# Minibinder mutations against a bacterial 1,4-beta-xylanase

Target, bacterial 1,4-beta-xylanase: MIMKSFYLLSLFCFSLAYAQEKIPVKHQKWNFTSFREGSVVRDKKEGLLLDNVSLPEIELYKAKGDTKTNKAMVICPGGGLYFLAYEKEGTVLAKKLASKGITAVVLKYRTYPREGSVIKWVDNLWQTSAIVDSAKTILPYSTKDALRAIEMIRKNASKYEVDPNKIGLMGFSAGGAVTMQAAYEATENNQPNFIAPIYPWMAIVAPHKVPSNKPPAFISCANDDPLELASPSVTIYEDWIAAGAEADLHMFSKGGHGFGTNKLGIPVDRWSDLLVDWILSL

Starting minibinder: MFDLEVLGNMSDEDLKFFLFFLGYVYHDSSVSLKDPDGEWVIFDVSDAEDMRELIKLIKELKR

Modelled complex:
Amino acid sequence: MIMKSFYLLSLFCFSLAYAQEKIPVKHQKWNFTSFREGSVVRDKKEGLLLDNVSLPEIELYKAKGDTKTNKAMVICPGGGLYFLAYEKEGTVLAKKLASKGITAVVLKYRTYPREGSVIKWVDNLWQTSAIVDSAKTILPYSTKDALRAIEMIRKNASKYEVDPNKIGLMGFSAGGAVTMQAAYEATENNQPNFIAPIYPWMAIVAPHKVPSNKPPAFISCANDDPLELASPSVTIYEDWIAAGAEADLHMFSKGGHGFGTNKLGIPVDRWSDLLVDWILSL
Amino acid sequence: MFDLEVLGNMSDEDLKFFLFFLGYVYHDSSVSLKDPDGEWVIFDVSDAEDMRELIKLIKELKR
């Protein structure tokens, strides 16, 4: 009985301490025939997974403390464009950034509609042709959600206490692909001022010139990434340098794919400390 | 049990995606497969070299 009461109070306090505001992102209607807003799934090791996202929103974590800056970072979680690893590749980093004086914005972007739970979906995935090509069909919608989020933050920069010229975009895996696609497609009102693709899934991103605004880039990947994302990550860096744009490249020999905010006990664990230092230096 | 003919006909990108996420959702990146000599080989799909070798073997074994 006491354990149940303590558990409920703990959950309530935890929610209030970490989330400030969830704000809908304006979007065009889906082209799909029918779509139901997905469920929330809690994985024992990966934390909160969101799926079937049809109603995009941002979750705002305002900068705090004596080191408060006017910089913002929009975070795009990974999950192959089929789901969002919302905590490991989103809210955990957002809380870290906010504690370091950087306003963080976790983007719940639209994902490809799928049937059933994440586990049931994966169990049937080998029978599905065109897995990657299907993910590509949602990338334009996920990208528009990122661009709209930046525009919304920029238009409300005074309200959010951020500099409208210091709004970054970052993401993990498929969220890194969203980051790069958004940077390539951006126009004046929605362009990110700096970007951080982290093990970006560049296989779904068409080749593109470095954006004319040359946003500084922070690029990180593990060399042993089994999806072979290390080489494309280095290519982004080489393209930035060749265009005269600023870039930091942080490659680690070990980490695999999807290390996010996990502590593996190896050097890759330091990547997010390097990211914080980099953002503060801009 | 997965049908090797189906897996062997998948594109390399689809196959990498499937194998990686299979290990992800089950929290077990081990995949075992019999090679052409009939010996069991164990692959770690969280490792880039093992993923590459596993895909090679799947393509070799398809019918």
């Amino acid at each position: 009985m006491i354990m149940k009461s303590f558990y409920l109070l703990s959950l309530f306090c935890f929610s209030l301490a970490y989330a400030q505001e969830k704000i809908p992102v304006k979007h065009q209607k889906w082209n799909f025939t029918s779509f139901r807003e997905g469920s929330v799934v809690r994985d024992k090791k990966e934390g909160l997974l969101l799926d079937n996202v049809s109603l995009p929103e941002i979750e705002l974590y305002k900068a705090k403390g004596d080191t408060k800056t006017n910089k913002a970072m929009v975070i795009c979680p990974g999950g192959g464009l089929y789901f969002l690893a919302y905590e490991k590749e989103g809210t955990v980093l957002a809380k870290k950034l906010a504690s370091k004086g950087i306003t963080a914005v976790v983007l719940k972007y639209r994902t490809y509609p799928r049937e059933g739970s994440v586990i049931k979906w994966v169990d049937n995935l080998w029978q599905t042709s065109a897995i990657v090509d299907s993910a590509k069909t949602i990338l334009p919608y996920s990208t528009k959600d990122a661009l709209r989020a930046i525009e919304m933050i920029r238009k409300n920069a005074s309200k959010y206490e951020v500099d409208p010229n210091k709004i970054g975009l970052m993401g993990f895996s498929a969220g890194g692909a969203v980051t790069m696609q958004a940077a390539y497609e951006a126009t004046e009102n929605n362009q990110p001022n700096f970007i951080a693709p982290i093990y970006p899934w560049m296989a779904i991103v068409a080749p593109h010139k470095v954006p004319s605004n040359k946003p500084p880039a922070f690029i990180s990947c593990a060399n042993d990434d089994p999806l072979e994302l290390a080489s494309p990550s280095v290519t982004i860096y080489e393209d930035w340098i060749a265009a005269g744009a600023e870039a930091d490249l942080h490659m680690f020999s070990k980490g695999g794919h999807g290390f996010g905010t996990n502590k593996l006990g190896i050097p890759v664990d330091r990547w997010s400390d390097l990211l914080v230092d980099w953002i503060l230096s801009l | 049990m997965f049908d090797l003919e189906v897996l062997g006909n998948m594109s390399d990108e689809d196959l990498k995606f499937f194998l990686f996420f299979l290990g992800y959702v089950y929290h077990d990146s081990s995949v075992s497969l019999k090679d052409p000599d009939g010996e069991w080989v164990i692959f770690d799909v969280s490792d880039a070299e093992d993923m590459r070798e596993l895909i090679k073997l799947i393509k070799e074994l398809k019918r």

All complexes here are computer models, and the binding outcomes are predicted from them rather than measured.

## F2L/F17Y/V45T/R52F

The F2L/F17Y/V45T/R52F design is predicted to associate with the target less readily than the starting baseline. Y17, in the binder's second helix, adds a hydrogen bond to the backbone of target G80 but loses phenylalanine's contacts with target W121 and L125. F52 gives up a salt bridge to target E228, L2 only grazes target W126, and position 45 stays peripheral. The lost contacts may outweigh the new bond.

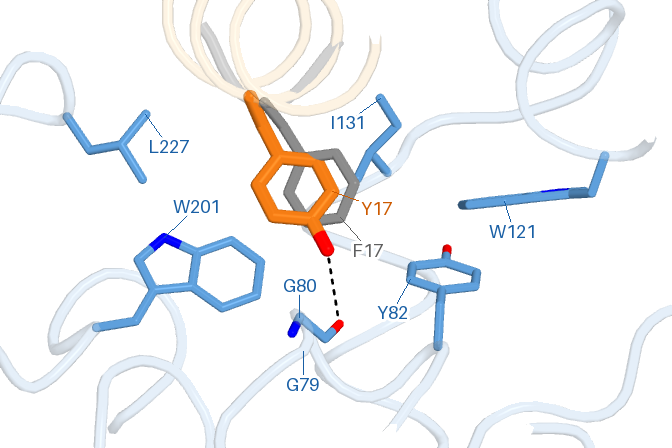
F17Y near target G80, Y82, I131 and W201, with the old side chain gray, the new one orange and target residues blue. Here and below, any dashes link polar atoms that lie close in one sampled model; a bond that most other predictions lack is treated as absent in the text.

## K16R

Carrying K16R, the design is expected to be a stronger binder than the baseline. In helix 2, lysine lies against target L227 and forms a salt bridge with target E228. Arginine rests against both without that bridge, while binder E13 gains contacts with target V132 and A203. The broader guanidinium group may fit this surface better. K16R is carried forward.

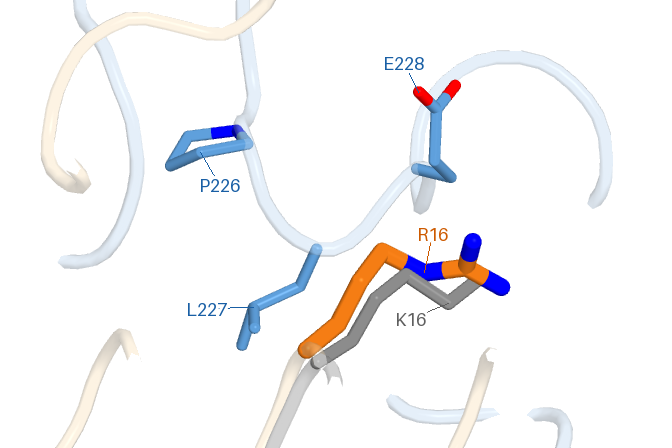
K16R beside target P226, L227 and E228.

## F17W/F18I/F21L/L22I

Built from the baseline, F17W/F18I/F21L/L22I is predicted to be the stronger binder. All four positions lie in helix 2. W17 keeps target G80, I131 and W201, loses Y82, W121 and L125, and reaches L227. I18 trades target W126 for I131, L21 keeps target F83, and I22 adds target W126 to V122.

One larger ring with smaller aliphatic neighbors may suit this hydrophobic surface better than three phenylalanines, though no mutation can be credited alone. All four join the baseline.

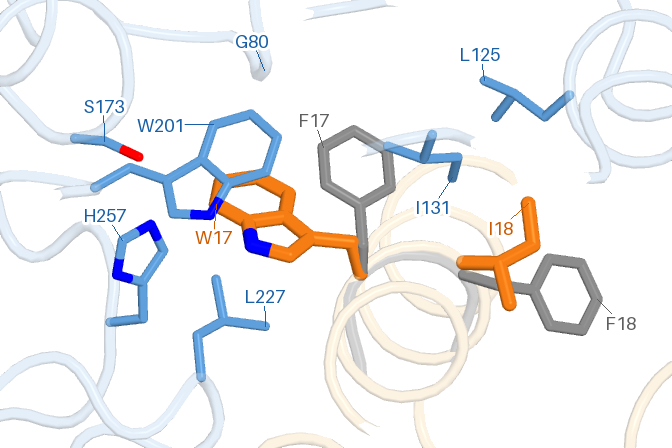
F17W and F18I among target G80, L125, I131, W201 and L227.

## F2V/R16M/W17F/R52Q

With F2V/R16M/W17F/R52Q, predicted binding is far looser than the baseline's. The model cannot place this binder reliably, so its contacts are unknown. The mutations shrink the side chains that met target W126 and W201 and remove both arginines beside target E228. Losing positive charge near that glutamate could contribute.

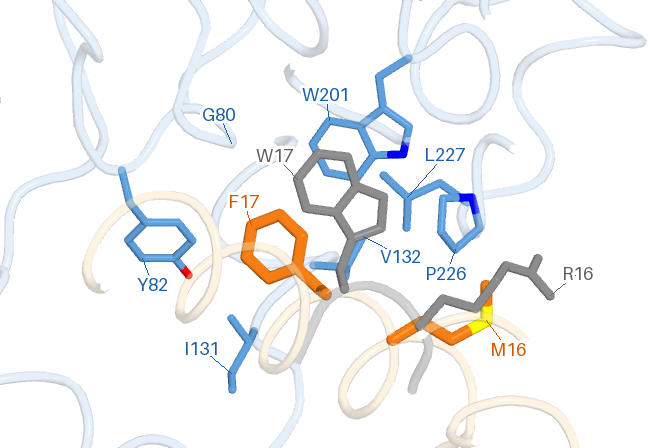
W17F and R16M, shown with target I131, W201, P226 and L227.

## L7F/E13Y/H27Q/R52D

The L7F/E13Y/H27Q/R52D design is expected to bind less readily than the baseline. In helix 3, D52 replaces the salt bridge to target E228 with a nearby like charge, a plausible penalty even though binder R16 now pairs with E228. Y13 keeps the hydrogen bond to target W201 but loses target V132. Q27 drops a hydrogen bond to target R42, while F7 retains target W126.

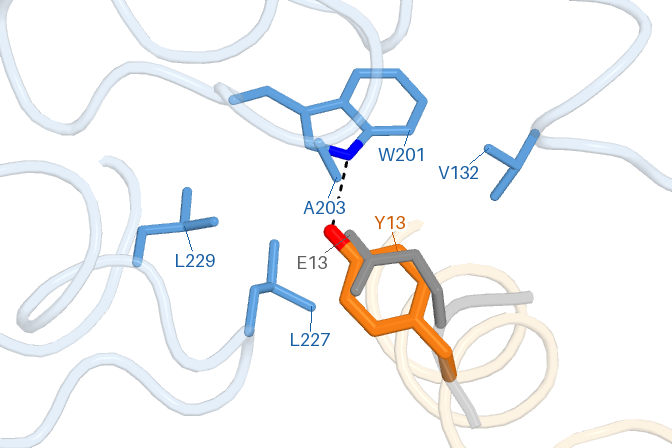
E13Y near target V132, W201 and A203.

## R16F/F20Y/L21Y/R52Y

Carrying R16F/F20Y/L21Y/R52Y, the design is predicted to be a much weaker binder than the baseline. No trustworthy binding arrangement emerges, leaving the cause uncertain. Both arginines facing target E228 are again gone. The tyrosines at 20 and 21 also bring hydroxyl groups to positions that met target P226, L227, H257 and F83, where they may lack room or partners.

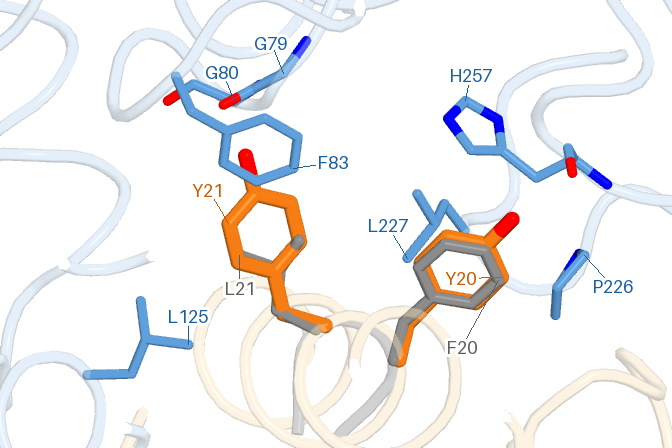
L21Y and F20Y laid onto the earlier design's pose, near target F83, P226, L227 and H257.

## N9K/F20H

Made from the baseline, N9K/F20H is predicted to be the weaker binder. Position 9, in helix 1, has no lasting target contact before or after. In helix 2, F20 covers target P226, L227 and H257, whereas the smaller, more polar histidine loses P226. That makes F20H the likelier cause.

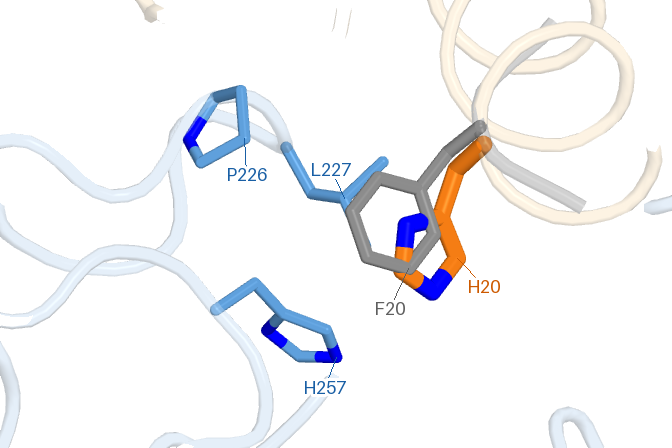
F20H beside target P226, L227 and H257.

## F20H/D28N

With F20H/D28N, modeled binding is far looser than the baseline's. H20 again misses target P226, and loop position 28 makes no steady contact as either residue. Binder E13 also loses target A203, and binder Y24 loses its hydrogen bond to target E46. These changes do not clearly explain the size of the drop.

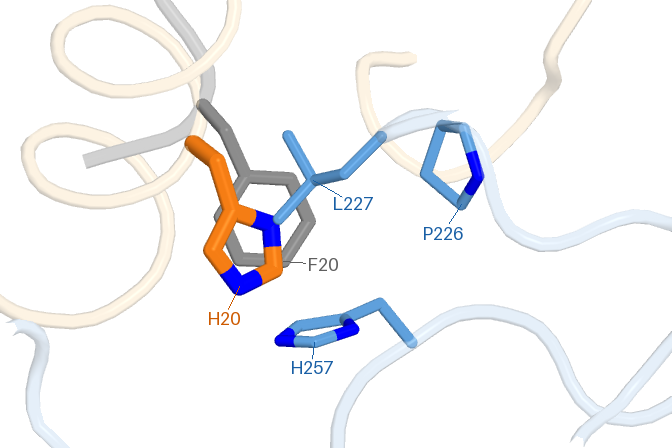
F20H with target P226, L227 and H257.

## D14L/A48V

The D14L/A48V design is predicted to associate far less readily than the baseline. In helix 2, D14 hydrogen-bonds to the backbone of target I131 and V132. Leucine cannot make those bonds and only brushes I131. V48, in helix 3, adds target D225 to alanine's contacts with D224 and P226. The lost polar anchor is the likelier explanation, though valine's bulk near the target's acidic loop may also matter.

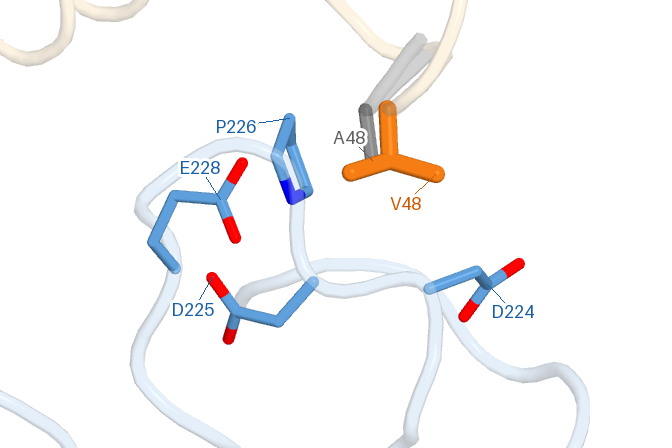
A48V against target D224, D225 and P226.

## M10Q/Y26K

Carrying M10Q/Y26K, the design is predicted to bind more strongly than the baseline. K26, at the end of helix 2, keeps tyrosine's contact with target V122 and adds a salt bridge to target D123. Lysine plausibly suits this spot because it combines a hydrocarbon stem with a charged tip. Loop residue Q10 settles against target S129, which methionine only skimmed. The gain cannot be divided between them, and both enter the baseline.

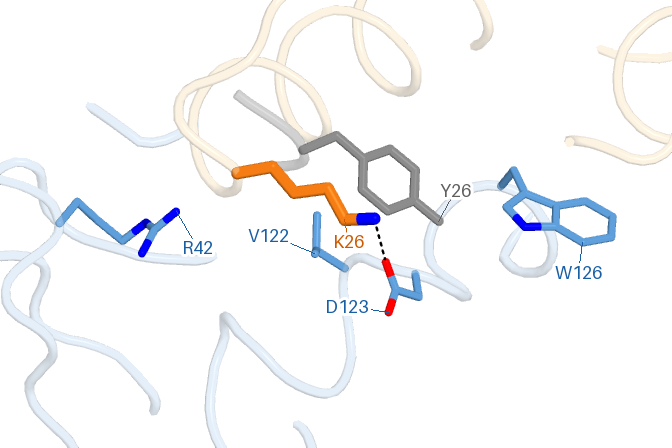
Y26K near target V122, D123 and W126.

## F20H

Introduced alone into the new baseline, F20H gives a weaker predicted binder. Histidine keeps target L227 and H257 but once more loses P226. Contacts also shift elsewhere, with binder D3 and V6 leaving target W126. This design isolates the mutation and suggests that the patch favors phenylalanine's larger nonpolar face.

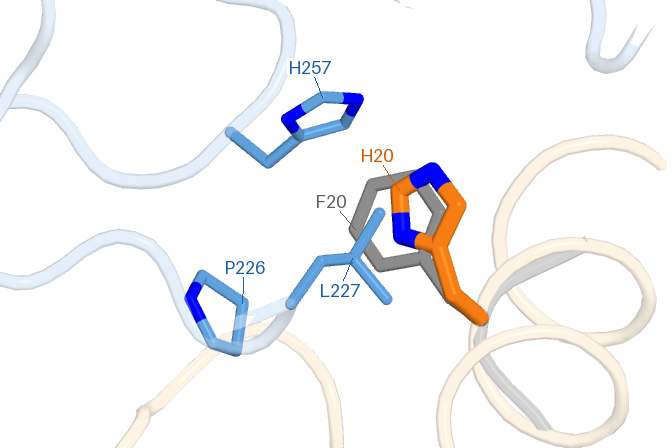
F20H next to target P226, L227 and H257.

## M1E/H27G

With M1E/H27G, computed binding is about as tight as the baseline's. E1 just reaches target W126, where methionine had no steady contact. In the loop after helix 2, H27 only grazes target R42 and D43, and glycine still grazes R42. Binder V25 loses its backbone hydrogen bond to target R42. Both mutated positions seem peripheral, and the baseline stays unchanged.

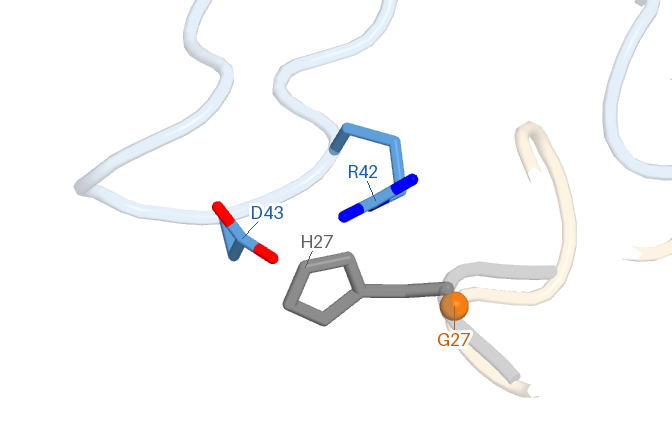
H27G near target R42 and D43.

## F2Y/R16Y/I22L/V25Y

The F2Y/R16Y/I22L/V25Y design is expected to bind far less readily than the baseline. I22 sits against target V122, L125 and W126, while leucine only skims V122 and W126. Y25 gains side-chain contact with target R42 and L49 but loses valine's contacts with V118 and I119. Y16 hydrogen-bonds to target E228 but loses L227 and the positive charge, and Y2 keeps target W126. A poorer fit along the target's helix may be part of the cost.

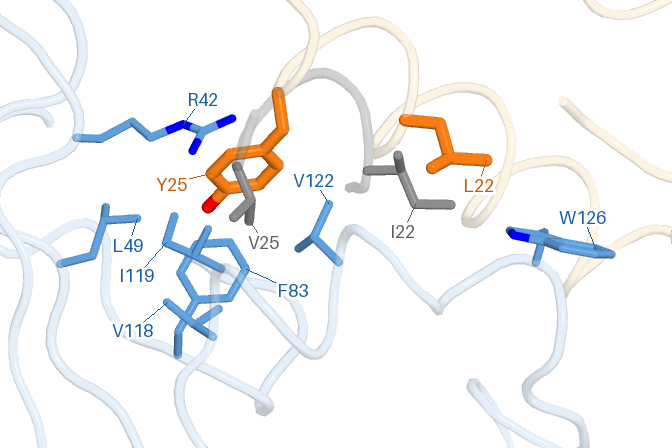
V25Y and I22L among target R42, L49, F83, V118, I119, V122 and W126.

## D47N

Built from the baseline, D47N is predicted to be neither stronger nor weaker. Either side chain at this loop position makes only glancing contact with target P226, so the charge appears to matter little. The mutation is not kept.

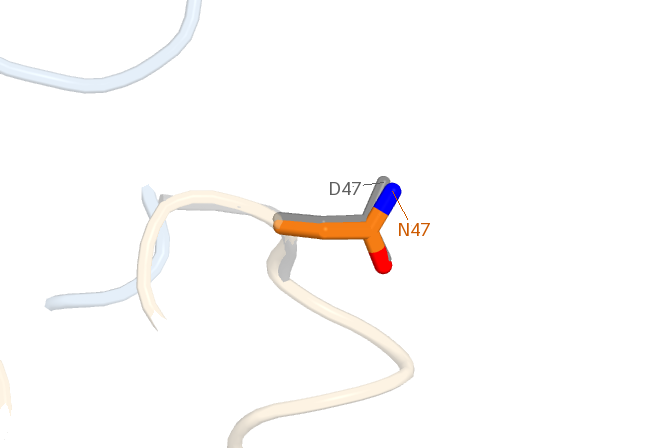
D47N, with no target residue close enough to be drawn.

## What the target favors

The best design carries M10Q/K16R/F17W/F18I/F21L/L22I/Y26K. It is predicted to bind far better than the start, with a confidently modeled interface.

Final sequence: MFDLEVLGNQSDEDLRWILFLIGYVKHDSSVSLKDPDGEWVIFDVSDAEDMRELIKLIKELKR

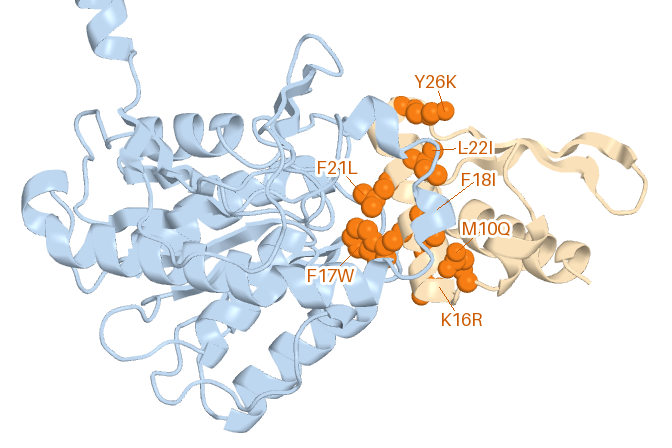
The final complex, with the target pale blue, the binder pale orange and side chains that differ from the start as orange spheres.

The predictions favor a hydrophobic face on binder helix 2. W17 meets target W201 and L227, and F20 covers target P226, L227 and H257. The aliphatic I18, L21, I22 and V25 fit a surface formed by target F83, V118, I119, V122, L125, W126 and I131. Binder F2, V6 and L7 also gather around target W126.

Around this core, the models favor matched polar groups: binder E13 at target W201, D14 at the backbone of target I131 and V132, K26 at target D123, and arginines at 16 and 52 beside target E228. Binder positions 1, 27 and 47 appear tolerant.

The clearest thing to avoid is histidine at 20. Replacing D14 or either arginine, or putting tyrosine at 21 or 25, also accompanies weaker predicted binding, although these changes appear only in combination with others.